Student: The target is an SgcJ/EcaC family oxidoreductase from a Chloroflexota bacterium: MGCSFPGADISTKGGTRLTRVSSPSSMAPVPRKETQMPARTPEEVDALFEKALNAGDLEGLVALYEPDATLIPQPGQEAKGRDAIRQALTPMLAGKAQIDLKVERTVRSGEDLAATYGVWTMKAGDQEMSGKTIEVVRRQPDGTWLFVIDDPFARGS

The starting design is an 86-residue minibinder: SEEDLRTTVQFFAEGGKLNFIIVNGIKEAIKELGWEKFEEVVREEIEELSELEKEAEGSEELRREYRRMKRHLRYLLKEMRKIMAQ

Here is the predicted structure of the unmutated complex.
């Protein structure tokens, strides 16, 4: 369930109230780790998500989303935009979650839009959960693919 | 890290739903930083939401939202205290 406020920020800026989601950074964000290879197919977006999550790479995860994408981090809740998505993904990395994520089917709408249908199992601590995704991805002008809508709970979980 | 903890706490305040991912993230932060730092971070967020509520003149909807988020954070302290006592 979304509420009118998560899309309305609790600060004077758009997005969340957090003014310091990360440490003060230079205006030249140069990655210090190996640059994540971009997705060249709809299915590769999920493969890169799995790799980035399992490597603890938060910015690599956020980079898989369009700037205005929507993630469903829990049933009934929406995280819109990269700042909100970063916040929603942070607990998974803080808890050292690990994921096994597989795409079962892809349906394209033209050359630039696709829906992928996946299954995942996530473990954190001594607990695990599973779910089935519907994820909408879009081809960018440079030929790479990014999430537009990421709903890990779309098909029952 | 304290920044990851603060982000997790802020995310929880908005959603209000405590799942095992959030619990494990907070448990890792408590192991790293201690219970008192966790409690301090939560209380600081409650204080900040109280200031935002005061500043939200002319919008009862926004003030109601800040009060709801504070209720979520008080619930978080209560539940994590129970969880860590197990």
């Amino acid at each position: 369930m979304g509420c009118s406020f998560p899309g309305a920020d609790i600060s004077t800026k758009g997005g969340t109230r957090l003014t310091r989601v990360s440490s003060p950074s230079s205006m030249a964000p140069v990655p210090r780790k190996e640059t994540q290879m971009p997705a060249r197919t709809p299915e590769e977006v999920d493969a890169l998500f799995e790799k980035a999550l399992n490597a603890g790479d938060l910015e690599g995860l956020v980079a898989l989303y369009e700037p205005d994408a929507t993630l469903i981090p829990q049933p009934g809740q929406e995280a819109k935009g990269r700042d909100a998505i970063r916040q929603a993904l942070t607990p998974m990395l803080a808890g050292k979650a690990q994921i096994d994520l597989k795409v079962e089917r892809t349906v394209r709408s033209g050359e630039d839009l696709a829906a992928t249908y996946g299954v995942w199992t996530m473990k954190a601590g001594d607990q695990e959960m599973s779910g089935k995704t519907i994820e909408v991805v879009r081809r960018q002008p440079d030929g790479t693919w990014l999430f537009v809508i990421d709903d890990p709970f779309a098909r029952g979980s | 890290s304290e920044e990851d903890l603060r982000t997790t706490v802020q995310f929880f305040a908005e959603g209000g739903k405590l799942n095992f991912i959030i619990v494990n993230g907070i448990k890792e932060a408590i192991k790293e930083l201690g219970w008192e730092k966790f409690e301090e971070v939560v209380r600081e967020e409650i204080e900040e939401l109280s200031e935002l509520e005061k500043e939200a003149e002319g919008s009862e909807e926004l003030r109601r939202e800040y009060r709801r988020m504070k209720r979520h954070l008080r619930y978080l302290l209560k539940e994590m205290r129970k969880i860590m006592a197990q």

Where do they meet?

Tutor: All structures and binding effects here are computed predictions, not measurements. The site includes the target's helical stretch from Gln87 to Gly95, loop residues around Gln74 and Lys96, and strands spanning Met122 to Met129. The binder covers it mainly with its first two helices and the loop between them.

Student: Is this binder improved by Asp4Met?

Tutor: It appears so, and this becomes the working design. In the binder's first helix, Asp4 rests against the target's Thr90. Methionine keeps that contact and also reaches the target's Leu93 and Ala94. A longer, uncharged side chain probably suits this largely nonpolar patch better than a short carboxylate.

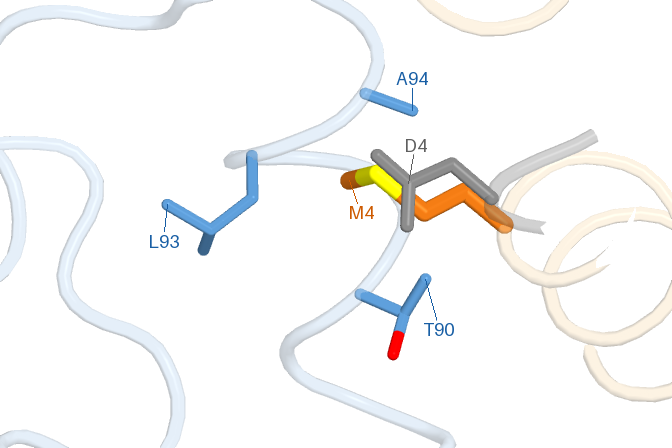
Asp4Met beside the target's Thr90, Leu93 and Ala94, with the old side chain gray, the new one orange and target residues blue. Each close-up shows one of several predicted models, with close polar atoms joined by dashes; the text goes by what most predictions agree on, which may be fewer bonds.

Student: Is complex formation favoured or disfavoured by Phe20Tyr?

Tutor: Neither, by prediction, so phenylalanine stays. From the second helix it lies against the target's Ala124, Gln127, Glu128 and Met129. Tyrosine gives up Glu128 but hydrogen-bonds to the backbone of Ala124 and Gln127. Contacts also change elsewhere, including loss of the salt bridge from binder Glu28 to target Lys96, so gains and losses may cancel.

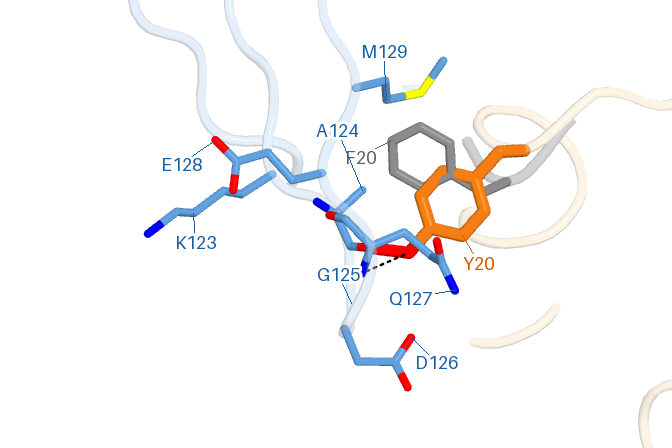
Phe20Tyr with the target's Lys123 through Met129.

Student: Is Phe20Glu + Asn24Tyr beneficial, detrimental or neutral?

Tutor: Strongly detrimental in the prediction, and we drop it. Originally the binder's Phe20 covers the target's strands, while Asn24 hydrogen-bonds to the backbone of target Ala124. The variant has no reliable placement, so its contacts are unknown. Replacing a ring with a charge could hurt, as could the bulk at 24, but the effects cannot be separated.

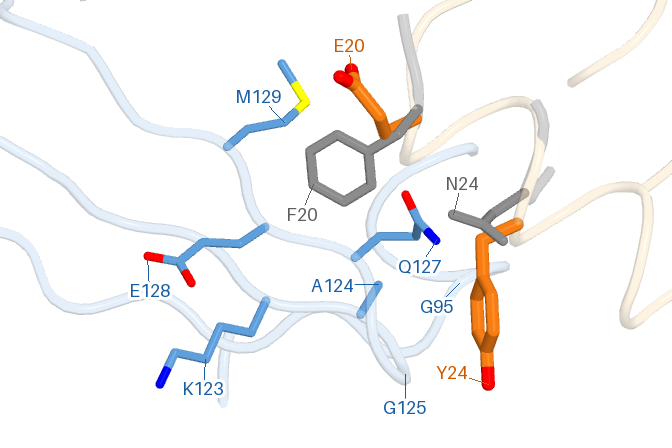
Phe20Glu + Asn24Tyr near the target's Gly95, Ala124, Gln127 and Met129.

Student: Does Tyr66Ile improve the binder?

Tutor: It appears not; predicted binding is about the same, and tyrosine stays. This position is in the fourth helix, and in this comparison neither side chain touches the target consistently, which may explain the indifference.

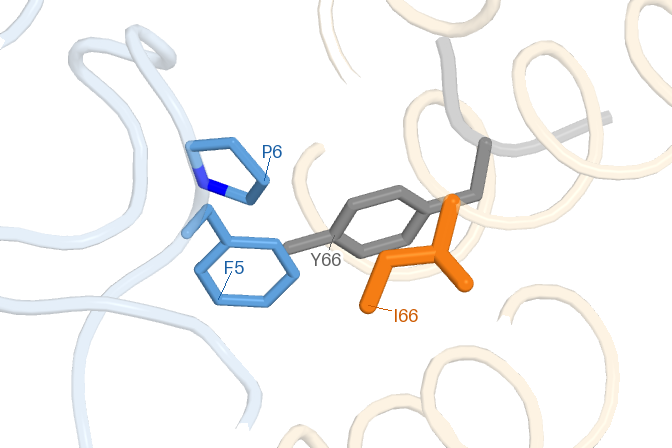
Tyr66Ile with the target's Phe5 and Pro6.

Student: Does Phe11Asp favour or disfavour the complex?

Tutor: The complex is predicted to be strongly disfavoured, so we keep Phe11. From the first helix, its ring fits among the target's Pro73, Gln77, Gln87, Ala88 and Pro91. Aspartate retains only Gln87 and Pro91. It probably underfills the space and puts a charge against nonpolar surface. New polar contacts elsewhere, including a salt bridge from binder Glu48 to target Arg17, do not compensate.

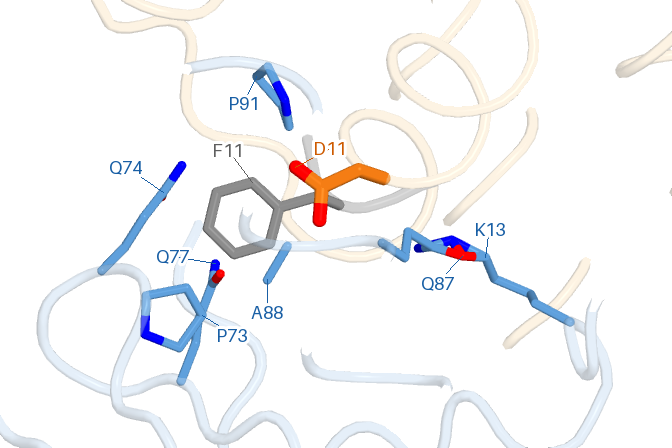
Phe11Asp among the target's Pro73, Gln77, Gln87, Ala88 and Pro91.

Student: Which label fits Gln10Lys + Glu65Asn?

Tutor: Neutral, as modelled, and neither is kept. Gln10, in the first helix, only grazes the target's Arg20 and Gln87, and lysine grazes just Gln87. Position 65, in the fourth helix, has no lasting contact either way. There seems to be little to lose here.

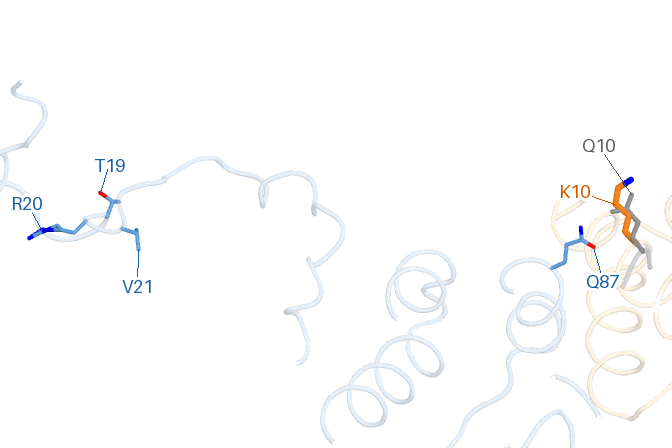
Gln10Lys near the target's Arg20 and Gln87.

Student: Is the binder improved by Asn19Leu?

Tutor: It appears not; predicted binding worsens greatly, so asparagine stays. This binder loop residue hydrogen-bonds to the target's Gln74 in the starting design, though it only brushes it in the working design. Leucine sits against Gln74, the binder shifts, and its Glu28 loses contact with target Lys96. That hardly explains so large a drop. Perhaps asparagine helps shape the loop.

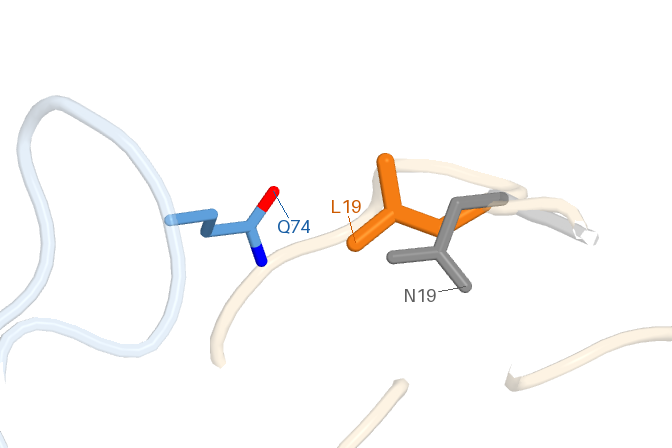
Asn19Leu beside the target's Gln74.

Student: Is complex formation favoured by Arg6Ser + Phe11Leu?

Tutor: It is heavily disfavoured in the prediction, and both are discarded. Position 6, in the first helix, has no stable contact before or after. Leu11 keeps only Pro91 of the target residues around the phenylalanine, and binder Lys17 and Glu28 lose contacts too. Arg6Ser may contribute, but together with the aspartate result, this suggests position 11 needs a ring's breadth as well as nonpolar character.

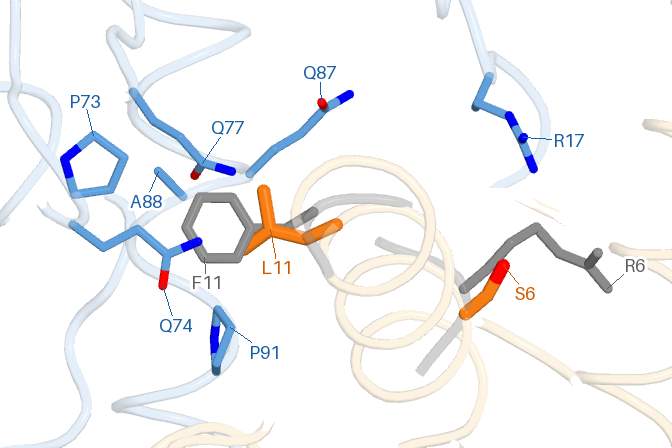
Arg6Ser + Phe11Leu with the target's Arg17, Pro73, Gln77, Gln87 and Pro91.

Student: How would you label Glu45Val + Glu61Tyr?

Tutor: Neutral by prediction, so the working design stands. In the third helix, Glu45 forms a salt bridge with the target's Arg20. Valine instead touches the target's Phe5, as binder Met69 now does. Position 61, in the fourth helix, makes no steady contact in either form. Nonpolar contact may offset the lost bridge, or neither may matter much.

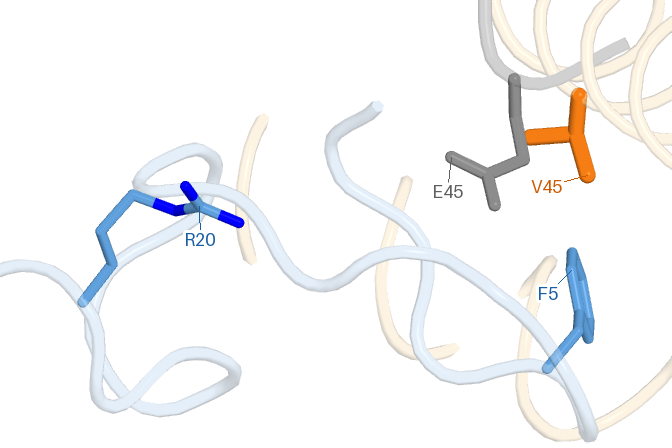
Glu45Val with the target's Phe5 and Arg20.

Student: Does Gly25Ile + Glu48Lys make a better binder?

Tutor: It appears not; predicted binding is far worse, and we drop the pair. Gly25, in the second helix, lightly touches the target's Pro91, Ala94 and Gly95, while Glu48, in the third, has no regular partner. The variant cannot be placed with confidence. A large branched side chain may crowd the target's helix, though the charge reversal could also be responsible.

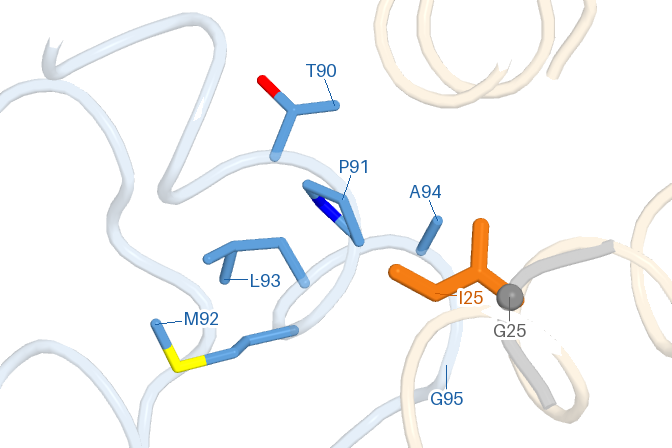
Gly25Ile laid onto the earlier design's position, beside the target's Thr90 through Gly95.

Student: Is the complex favoured or disfavoured by Asn24Gln + Glu60Ser?

Tutor: Favoured, according to the prediction, and both enter the working design. Asn24 touches the target's Ala124 and hydrogen-bonds to its backbone. The longer glutamine gives up that bond but lies against the target's Gly95, Ala124 and Gly125. Position 60, in the fourth helix, has no persistent contact either way. The broader fit at 24 is a plausible cause, but it is not tested alone.

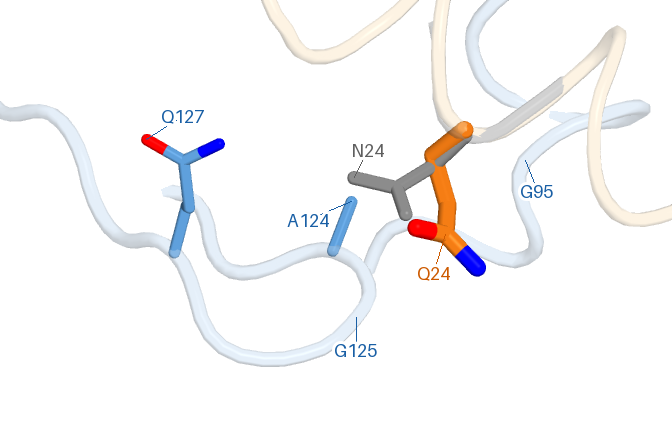
Asn24Gln among the target's Gly95, Ala124, Gly125 and Gln127.

Student: Is Lys17Ser + Ile22Lys beneficial, detrimental or neutral?

Tutor: Predicted to be severely detrimental, so neither stays. The binder's loop residue Lys17 rests on target Gln74 and hydrogen-bonds to the backbone of Pro75; serine scarcely reaches Gln74. In the second helix, Lys22 keeps isoleucine's contact with target Pro91 and adds a hydrogen bond to Gln74, while binder Asn19 loses its own bond there. A charge beside proline and a looser loop could both be costly.

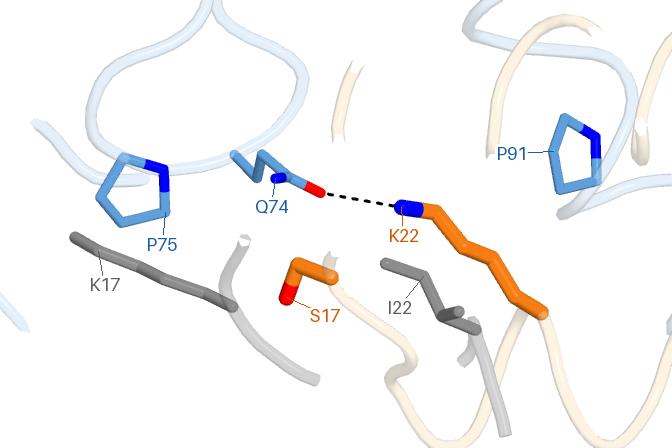
Lys17Ser + Ile22Lys with the target's Gln74, Pro75 and Pro91.

Student: Is the binder improved by Met4Ser + Ile21Val?

Tutor: It appears not; predicted binding worsens, and we keep the larger residues. Serine loses methionine's contact with target Leu93 and only skims Thr90 and Ala94. In the second helix, Ile21 touches the target's Pro91, Met92 and Met122, but valine falls short of Met122. Both mutations remove nonpolar contact, so either or both may account for the decline.

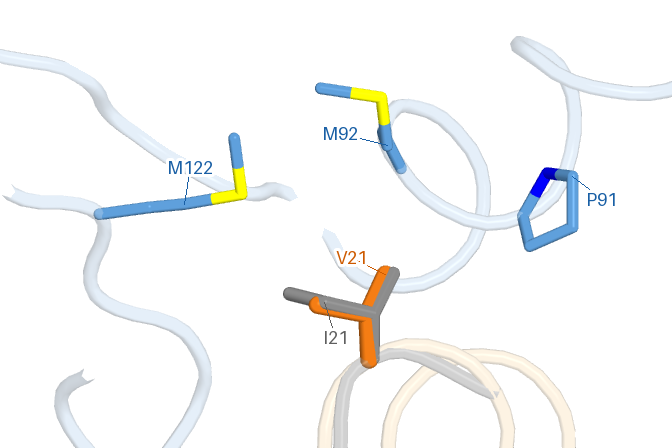
Ile21Val with the target's Pro91, Met92 and Met122, the old binder laid onto the new position.

Student: Does Thr7Tyr + Lys17Val favour complex formation?

Tutor: The prediction is that it disfavours it, so both are dropped. Thr7, in the first helix, touches the target's Gln87 and Thr90. Tyrosine keeps these, adds the target's Arg86 and Ser22, and hydrogen-bonds to that serine's backbone. Val17 still meets target Gln74 but loses the bond to Pro75, and binder Asn19 loses its bond to Gln74. The added contacts may not repay the disturbance at the loop.

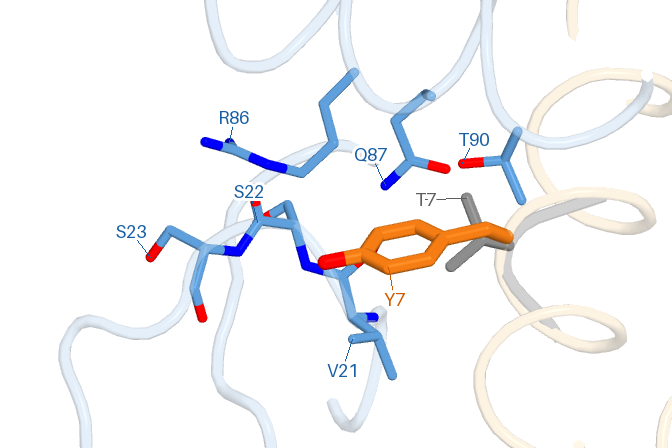
Thr7Tyr with the target's Ser22, Arg86, Gln87 and Thr90, the old binder laid onto the new position.

Student: Which label suits Asn19Gln + Phe20Tyr?

Tutor: Detrimental, as computed, and the pair is not kept. Gln19 preserves the hydrogen bond to target Gln74, but Tyr20 touches only Gln127, losing the target's Ala124, Glu128 and Met129. Tyrosine alone is neutral in an earlier design, so the longer residue at 19 may displace the ring, although the intervening mutations could also matter.

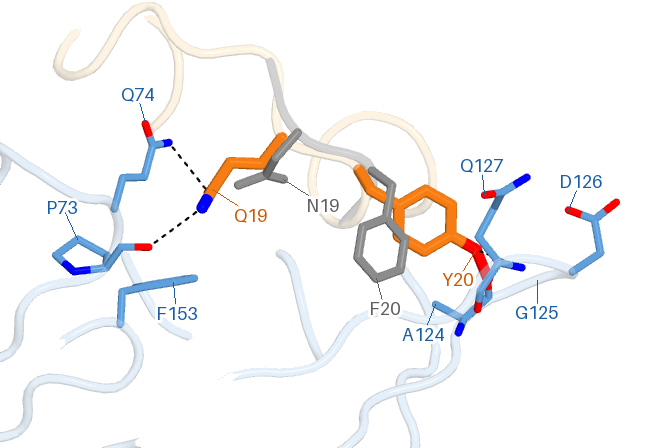
Asn19Gln + Phe20Tyr near the target's Gln74, Ala124 and Gln127, the old binder laid onto the new position.

Student: Does Gly25Ala + Glu45Lys improve the binder?

Tutor: It appears so, and both join the working design. Where glycine makes only glancing contact, alanine settles against the target's Pro91 and Ala94. Binder Glu14 also gains a hydrogen bond to target Gln87. Position 45 now has no consistent contact with either side chain. A methyl group may fill a gap too tight for isoleucine and steady the helix, though Glu45Lys could share the credit.

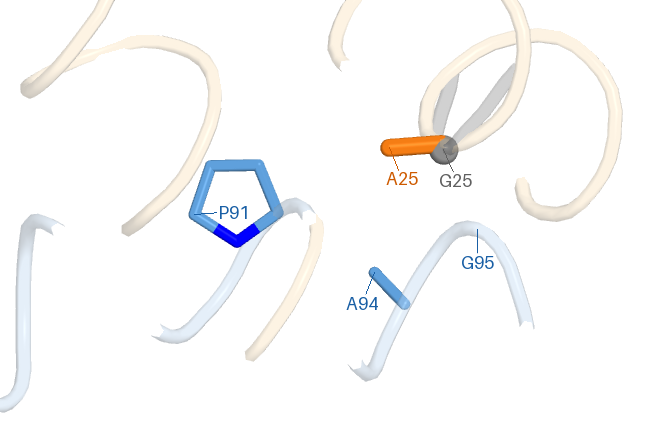
Gly25Ala beside the target's Pro91, Ala94 and Gly95.

Student: Is complex formation favoured or disfavoured by Gln10Glu + Lys17Leu?

Tutor: Neither; it is predicted to be essentially unaffected, so the working design stays. Glutamate touches target Gln87 as glutamine does. Leu17 keeps target Gln74 but loses the bond to Pro75, while binder Phe11 gains contact with Gln74. That bond therefore seems dispensable here, and its loss alone may not explain the serine and valine results.

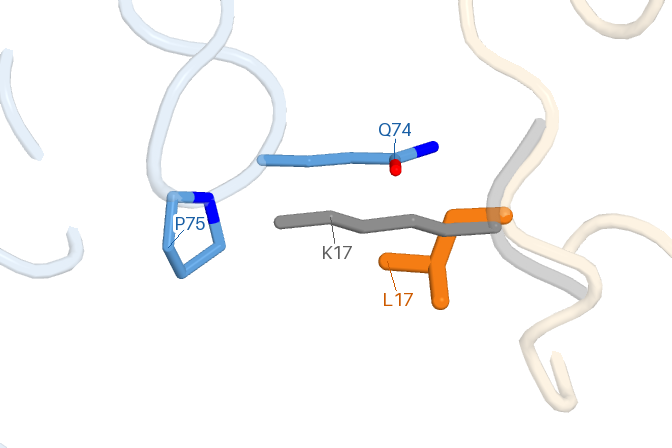
Lys17Leu beside the target's Gln74 and Pro75.

Student: Which design comes out best?

Tutor: The one carrying Asp4Met + Asn24Gln + Gly25Ala + Glu45Lys + Glu60Ser. It is predicted to bind far better than the start, with a confidently modelled interface: SEEMLRTTVQFFAEGGKLNFIIVQAIKEAIKELGWEKFEEVVREKIEELSELEKEAEGSSELRREYRRMKRHLRYLLKEMRKIMAQ

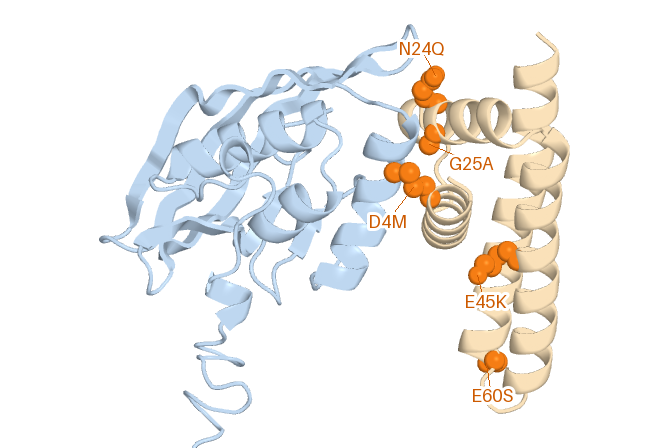
The final complex, with the target pale blue, the binder pale orange and side chains that differ from the start as orange spheres.

Student: What does this target want from a binder?

Tutor: The predictions favour nonpolar coverage of the target's helix around Pro91. On the binder, that means a long side chain such as methionine at 4, a broad phenylalanine at 11, isoleucines at 21 and 22, and a small alanine at 25. Toward the target's strands, they favour an aromatic ring at 20 and glutamine at 24. In the binder's loop, they favour asparagine at 19 and lysine or leucine at 17, beside target Gln74. Several of these preferences rest on paired mutations and are tentative.

They argue against shrinking 4, 11 or 21, placing charges at 11, 20 or 22, and adding much bulk at 24 or 25. The substitutions tried at 10 and in the fourth helix appear tolerated, and an extra hydrogen bond does not by itself bring better predicted binding.